The site on Clonostachys ethyl tert-butyl ether degradation protein EthD posed a problem of mixed chemistry. Leucines and prolines lay among threonines and exposed backbone groups, so a binder had to cover nonpolar surface without leaving polar atoms short of hydrogen bonds. The binder was a nanobody (VHH). All structures and binding changes described here were predicted by a computational model, and none was observed experimentally.

Target sequence: MATVTVIYPSGHKFDLDYYLNTHMPLVAREWGSAGLTGYEVVQFTEGGAYQIQAVLKWTSLDAWNKASKDVVLGDIPNFTTAPATLLTGEYKQAITL

Starting nanobody: EVQLVESGGGVVQPGGSLRLSCAASGFTISGSYMYWYRQAAGIERELIASILSNGKTDYVDSVKGRFTISRDNSENTMYLQMNSLRAEDTGLYYCARIPEWRLYVTPSERESKDYWGQGTLVTVSS

The two are predicted to dock like this:
């Protein structure tokens, strides 16, 4: 199990309503059969270098690497212009208490 | 080989103007998202202006109305016209590039010499 984390910088336009109501549903439709199993979106509450984080849960990094990306990535200009930082990782633990 | 070369920096008085250039090779700027960053001493690089492959532009609030990003696709060159310069605009100015079909960068790409040019110094002083 893997994660793809996308972090968007502060100080630039970010259309959160479009992101939540249009972009992320598009992500789910395009990648739901390709290995995306879930996602979380966080808006940060303190001033700092970043404003929005999305954590995409994938069956594997191989599935992420093989997924077709042009539709999802082509939609990004509709909600932001500043480049995000993308981090990939192995999912080591998740506990709900 | 991807290469970005910034030029046009110099010393200018407050209220003055400069035009920075970013000459690109190894890729076409019309197929890329292009950016200007600046770095003041002791501060991390700040994204200040962007131009997307479709020509859409955006700016950080501190430069909006004073700076203009543009490009000449036939010369494969991006520009930053800086007007009404202030002392706080002093810093090292870099151009950067991302392929047109994505708006993200990995940490290793951000540290790559293929992502950044060498920078051009702008000093605003009386």
């Amino acid at each position: 199990m893997a994660t793809v984390t996308v972090i968007y910088p502060s100080g630039h336009k970010f259309d959160l309503d479009y992101y939540l109501n249009t972009h992320m549903p598009l992500v789910a439709r395009e990648w739901g059969s390709a290995g995306l199993t879930g996602y979380e979106v966080v808006q940060f509450t303190e001033g700092g270098a970043y404003q929005i984080q999305a954590v995409l849960k994938w069956t594997s990094l191989d599935a992420w690497n093989k997924a077709s990306k042009d539709v999802v990535l082509g939609d990004i200009p509709n909600f932001t212009t500043a480049p995000a930082t993308l981090l990939t990782g192995e999912y080591k633990q998740a506990i709900t208490l | 080989e991807v290469q970005l070369v910034e030029s046009g920096g110099g010393v200018v008085q407050p209220g003055g103007s400069l035009r920075l250039s970013c000459a690109a090779s190894g890729f076409t700027i019309s197929g890329s998202y292009m950016y200007w960053y600046r770095q003041a001493a002791g501060i991390e690089r700040e994204l200040i202006a962007s131009i997307l492959s479709n020509g859409k532009t955006d700016y950080v609030d501190s430069v909006k109305g004073r700076f203009t990003i543009s490009r000449d696709n036939s010369e494969n060159t991006m520009y930053l016209q800086m007007n009404s310069l202030r002392a706080e605009d002093t810093g090292l100015y870099y151009c950067a590039r991302i392929p047109e079909w994505r708006l993200y960068v990995t940490p290793s790409e951000r540290e790559s010499k293929d992502y950044w040019g060498q920078g051009t110094l702008v000093t605003v002083s009386s």

Residues were numbered sequentially along each chain, not by an antibody scheme. In the starting design, binder residues 103 to 105 of the CDR3 loop paired with the target backbone at Ala84 and Leu86, while CDR2 gathered around target Thr81. Each design was built from the best so far, called the baseline, and compared with it.

The first design changed tyrosine 104 to leucine and valine 105 to threonine, both in CDR3, and the predicted effect was negative. Tyr104 had rested against target Leu73, Ala84 and Leu86, and Val105 had bonded to the backbone of the latter two. The variant could not be placed reliably, and the two edits could not be separated. The start remained the baseline.

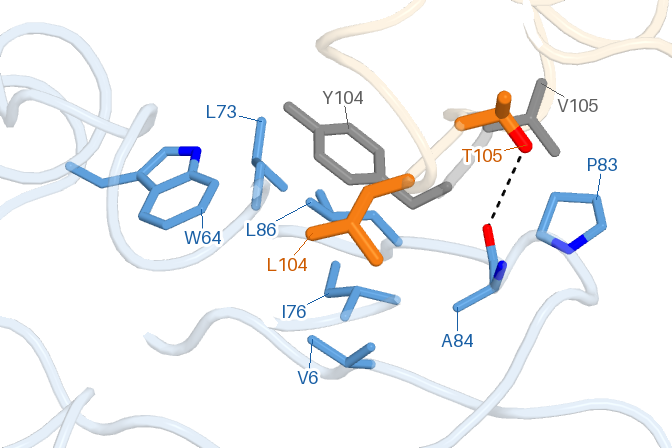
Tyrosine 104 to leucine and valine 105 to threonine, with old side chains in gray, new ones in orange and target residues, including Leu73, Ala84 and Leu86, in blue. Dashes in these pictures mark polar contacts in a single prediction; the discussion ignores those that don't recur across predictions.

Lysine 56 to arginine in CDR2, with leucine 103 to glycine and valine 105 to isoleucine in CDR3, was predicted to boost binding. Arg56 stayed against target Thr81 and added a hydrogen bond to the backbone of target Pro77. Gly103 gave up the leucine's contacts with target Ile76, Pro77, Thr81 and Pro83, yet positions 103 and 105 kept their backbone pairing. In the framework, Leu47 gained a backbone hydrogen bond to target His12, and Val60 met target Gly11 and His12. The binder may have settled differently, though no single edit could be credited. All three were carried forward.

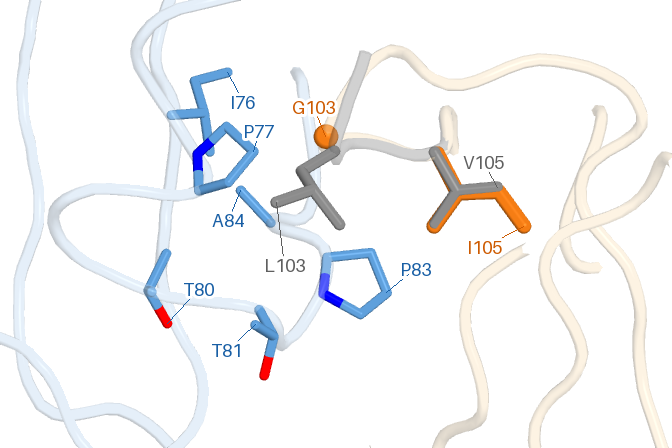
Leucine 103 to glycine and valine 105 to isoleucine, with target Ile76, Pro77, Thr81, Pro83 and Ala84.

With tryptophan 101 changed to proline in CDR3, the modelled interaction got stronger. The large indole had only grazed target Leu73, whereas the compact proline ring sat against it. Proline also restricts the backbone, which may have steadied the loop. This design became the baseline.

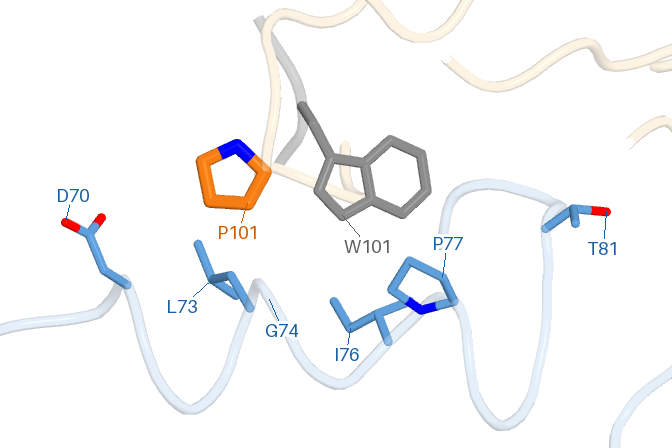
Tryptophan 101 to proline, with target Leu73, Ile76 and Pro77.

Isoleucine 105 to proline was computed to be highly unfavorable and was discarded. Ile105 had formed backbone hydrogen bonds with target Ala84 and Leu86, and the variant gave no trustworthy complex. Proline lacks an amide hydrogen and fits poorly in a strand, so it probably broke that pairing.

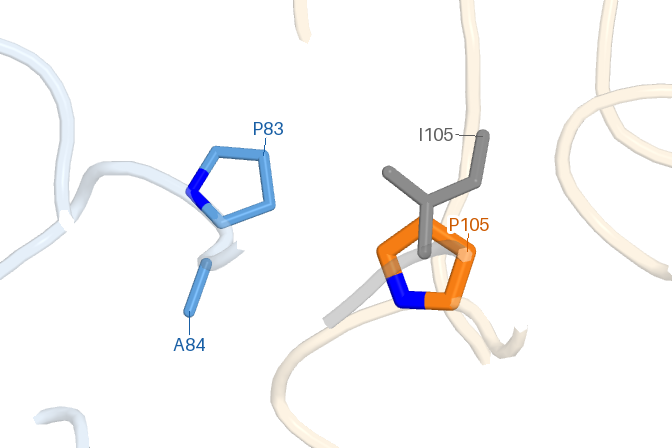
Isoleucine 105 to proline, with target Pro83 and Ala84.

Changing arginine 56 back to lysine gave a design superior by the score, which became the baseline. Like arginine, lysine bonded to the backbone of target Pro77 and lay against target Thr81, while binder Asp58 lost its hydrogen bond to that threonine. The contacts did not explain the gain, but the backbone bond evidently did not require arginine.

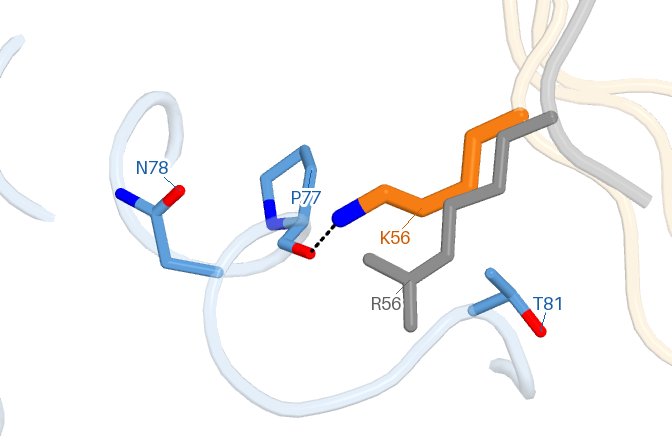
Arginine 56 to lysine, with target Pro77, Asn78 and Thr81.

Aspartate 58 to glutamine in CDR2, together with proline 101 to tryptophan, was predicted to diminish binding sharply. Asp58 had bonded to the backbone of target Lys13 and touched target Thr81, and Pro101 had met target Leu73. No dependable arrangement emerged. Tryptophan had already fared worse at 101, so the glutamine's share was unclear. Neither edit was kept.

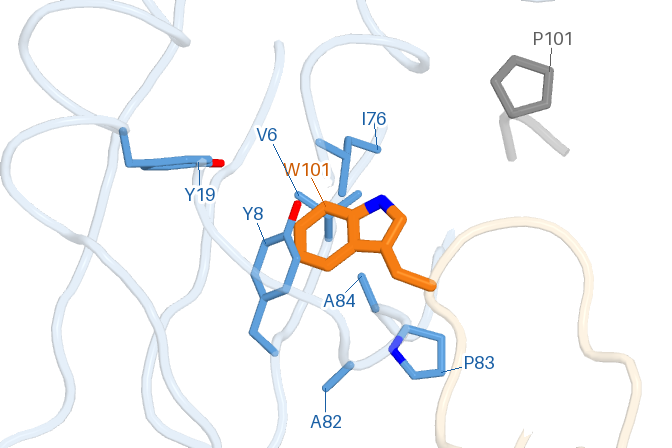
Proline 101 to tryptophan, laid onto the earlier design's pose, with target Ile76, Ala82, Pro83 and Ala84.

For tyrosine 115 to arginine, at the end of CDR3, the predicted effect was negative, and the baseline stood. Neither residue made a lasting contact with the target. The cause may have been indirect, such as poorer support for the loop or the added positive charge.

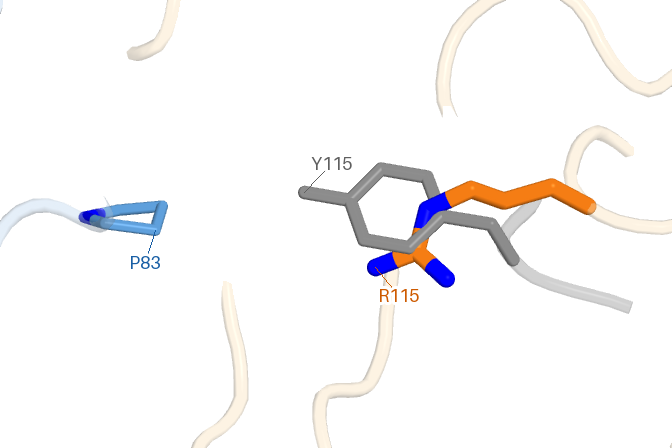
Tyrosine 115 to arginine, with target Pro83.

The next design combined serine 50 to glutamine in CDR2 with threonine 106 to methionine in CDR3, and the modelled interaction got much weaker. Ser50 had sat against target Thr81, while Thr106 only brushed target Leu86. The variant's placement was uncertain. Crowding by the longer glutamine was plausible, though methionine may also have contributed. Both edits were dropped.

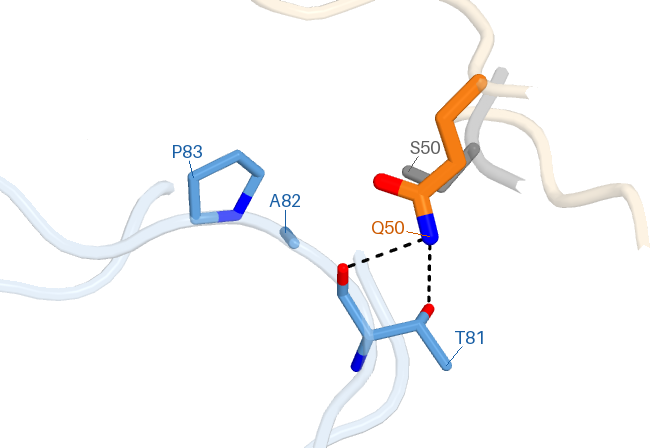
Serine 50 to glutamine, with target Thr81, Ala82 and Pro83.

Tyrosine 59 to glutamate in CDR2 was computed to be favorable and joined the baseline. Both residues made only glancing contact with target Gly11 and His12. Binder Asp58 now leaned on target Lys13, while binder Pro101 left target Leu73. Extra negative charge in the region of that lysine may have helped, although no salt bridge appeared.

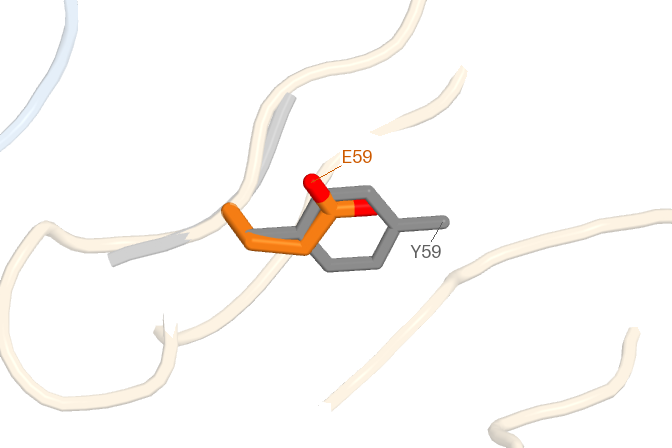
Tyrosine 59 to glutamate, with no target residue close enough to be drawn.

Tyrosine 35 to arginine in CDR1, paired with tyrosine 104 to arginine, was far inferior by the score and was set aside. Tyr35 had covered target Pro83, and Tyr104 had covered target Leu73, Ala84 and Leu86. The model found no convincing binding mode. Each edit offered a charge to nonpolar surface, a likely mismatch at either position.

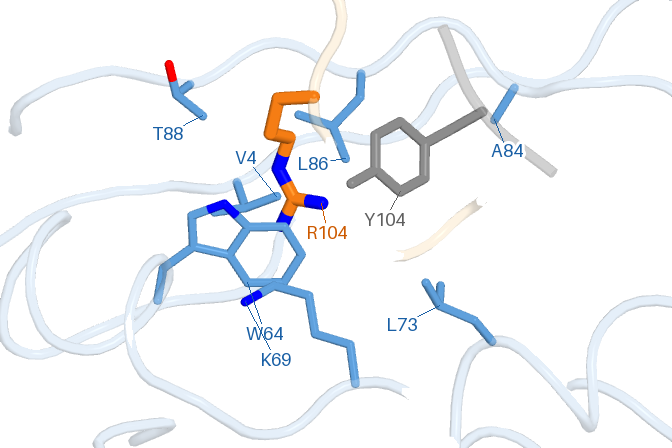
Tyrosine 104 to arginine, laid onto the earlier design's pose, with target Trp64, Lys69, Leu73 and Leu86.

Serine 50 to arginine and, in CDR3, arginine 102 to lysine had a strongly negative predicted effect. In this baseline Ser50 both touched and hydrogen-bonded to target Thr81, whereas Arg102 scarcely reached target Leu73. The new contacts could not be trusted. A long side chain at 50 was again suspect, but again was not tested alone. The baseline was unchanged.

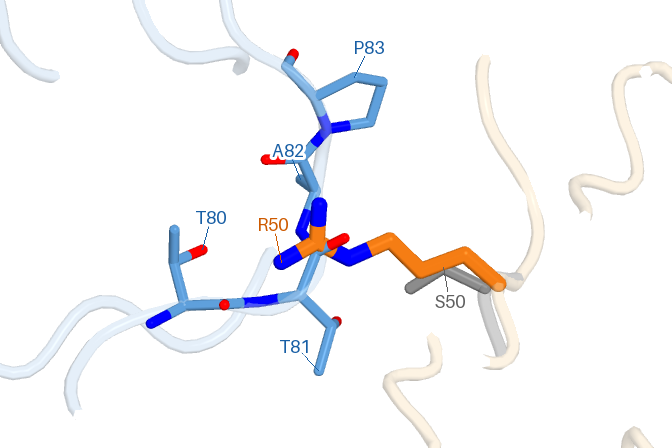
Serine 50 to arginine, laid onto the earlier design's pose, with target Thr80, Thr81, Ala82 and Pro83.

Isoleucine 29 to phenylalanine in CDR1, with isoleucine 105 to valine, was predicted to boost binding, and both edits were carried forward. Position 29 had no persistent target contact before or after, and Val105 kept the backbone bonds to target Ala84 and Leu86. Binder Arg102 gained contact with target Leu73, as did binder Pro107 with target Thr85. CDR3 may have seated more closely through either edit.

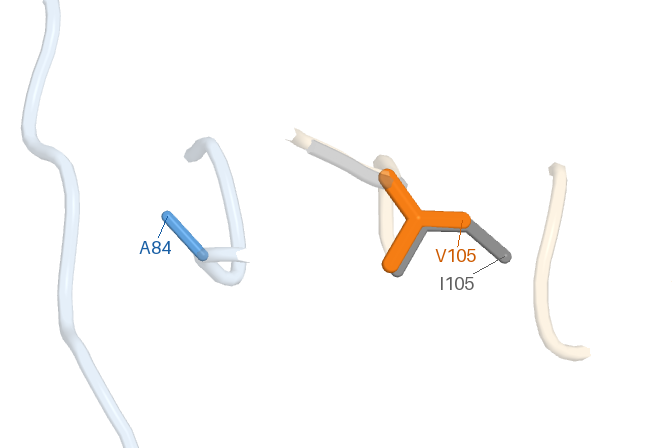
Isoleucine 105 to valine, with target Ala84.

When tyrosine 104 alone was changed to leucine, the modelled interaction got much weaker. The ring had spanned target Leu73, Ala84 and Leu86, and without it the binder had no well-defined position. Since leucine is also hydrophobic, the patch seemed to need the ring's breadth and reach. Tyrosine stayed.

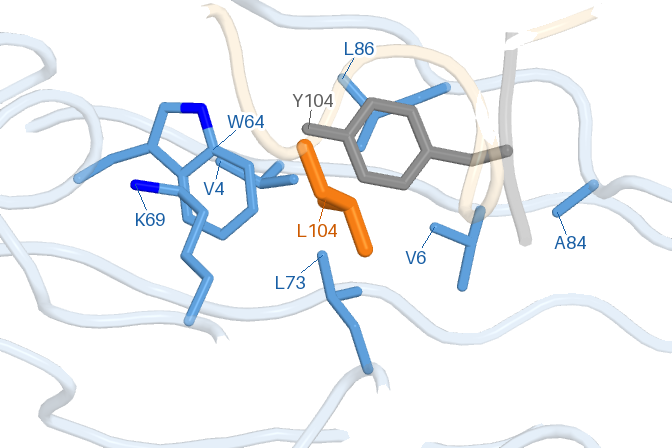
Tyrosine 104 to leucine, laid onto the earlier design's pose, with target Trp64, Leu73, Ala84 and Leu86.

Leucine 52 to isoleucine in CDR2 was computed to be roughly neutral, so the baseline was retained. Both isomers lay against target Pro77 and Thr81, although binder Arg102 lost contact with target Leu73. The position apparently tolerated different branching in a nonpolar side chain.

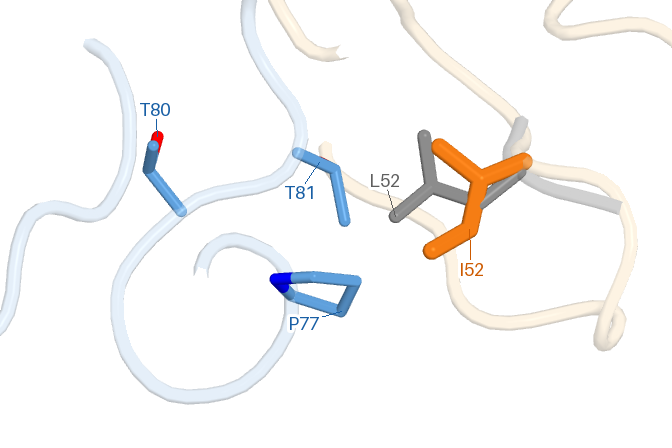
Leucine 52 to isoleucine, with target Pro77, Thr80 and Thr81.

Tyrosine 104 to arginine with threonine 106 to leucine was predicted to diminish binding greatly and was not adopted. Arg104 left the tyrosine's nonpolar patch and merely skimmed target Asn65, while Leu106 lost the threonine's faint contact with target Leu86. Backbone bonds from Gly103 to target Ala84 and from Val105 to target Leu86 disappeared, as did the contact of Arg102 with target Leu73. Binder Tyr35 gained a bond to the backbone of target Thr81 and binder Ile98 met target Pro83, but these apparently could not offset a loosened strand.

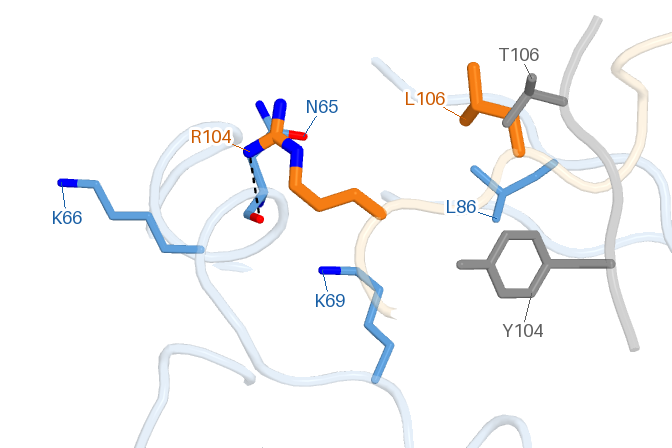
Tyrosine 104 to arginine and threonine 106 to leucine, with the old binder laid onto the new pose, beside target Asn65, Lys69 and Leu86.

Leucine 52 to glutamine came out far inferior by the score, and leucine stayed. Glutamine still touched target Pro77 and Thr81 and added a hydrogen bond to the backbone of target Thr80. Binder Lys56 gained contact with target Thr81, while binder Arg102 left target Leu73. Stripping water from the polar amide probably cost more than the new bond repaid.

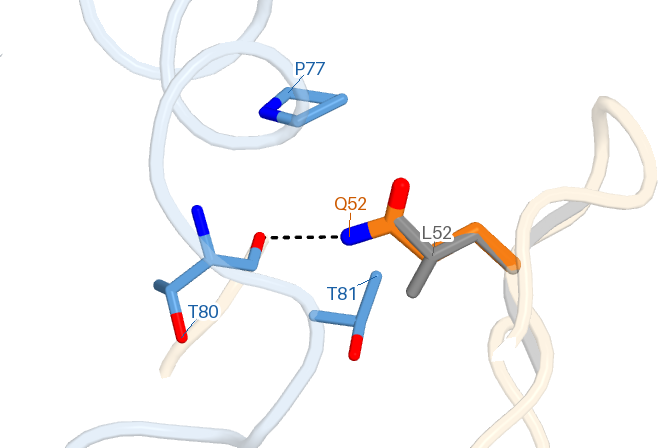
Leucine 52 to glutamine, with target Pro77, Thr80 and Thr81.

For glutamate 59 to tyrosine with tyrosine 104 to leucine, the predicted effect was strongly negative, and neither was kept. Glu59 had hardly reached target Gly11 and His12, while Tyr104 had covered target Leu73, Ala84 and Leu86. No reliable complex resulted. Each edit undid a favored residue, and Leu104 alone had been enough for a large predicted loss.

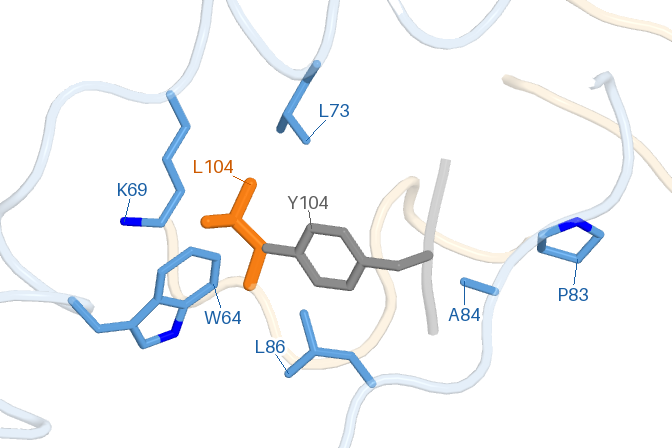
Tyrosine 104 to leucine, laid onto the earlier design's pose, with target Leu73, Pro83, Ala84 and Leu86.

Lysine 56 to asparagine, tyrosine 104 to valine and arginine 110 to proline were together computed to be highly unfavorable, leaving the baseline in place. The shorter Asn56 lost the bond to the backbone of target Pro77. Val104 reached only Leu86 of the target patch, and Pro110 in CDR3 lost the arginine's hydrogen bond to target Thr85. Binder Arg102 also left target Leu73, though binder Asp58 and Ile98 picked up target Thr81 and Pro83, respectively. Any of the edits could have contributed.

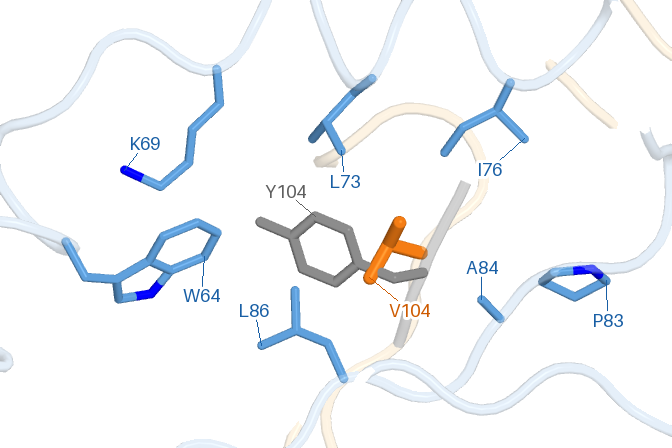
Tyrosine 104 to valine, with target Leu73, Ala84 and Leu86.

The best design overall differed from the start by isoleucine 29 to phenylalanine, tyrosine 59 to glutamate, tryptophan 101 to proline and leucine 103 to glycine. It was far superior to the start by the score, and its interface was predicted with confidence.

Final nanobody: EVQLVESGGGVVQPGGSLRLSCAASGFTFSGSYMYWYRQAAGIERELIASILSNGKTDEVDSVKGRFTISRDNSENTMYLQMNSLRAEDTGLYYCARIPEPRGYVTPSERESKDYWGQGTLVTVSS

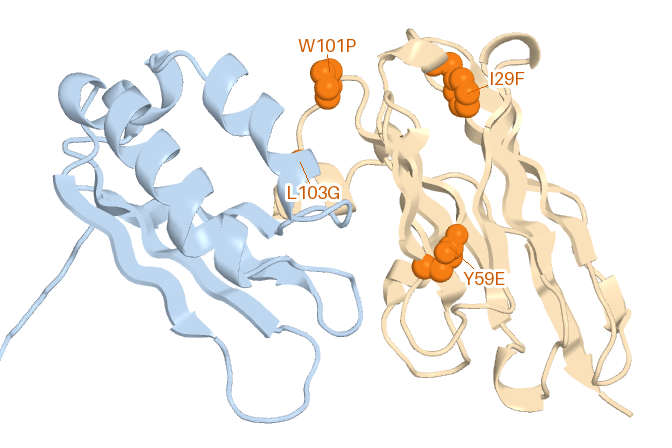
The whole final complex, with the target in pale blue, the binder in pale orange and side chains that differ from the start as orange spheres.

Against this target, the predictions favored a CDR3 whose backbone paired with target Ala84 and Leu86 through positions 103 and 105, where glycine and valine sufficed. Between them, they favored tyrosine at 104 to cover target Leu73, Ala84 and Leu86. Binder Pro107 and Arg110 extended the interface to target Thr85, and binder Tyr35 covered target Pro83. Around target Pro77 and Thr81, the preferred binder had a small serine at 50, nonpolar leucine or isoleucine at 52 and a long lysine at 56. Binder Leu47, Asp58, Val60 and Asp61 held the target loop from Gly11 to Lys13. Proline at 101 and glutamate at 59 were favored despite little direct contact in the end.

The predictions argued against proline at binder position 105, smaller aliphatic or positively charged residues at 104, glutamine at 52 and arginine at 115. Long side chains at 50 also looked worth avoiding, though that evidence came only from combined edits.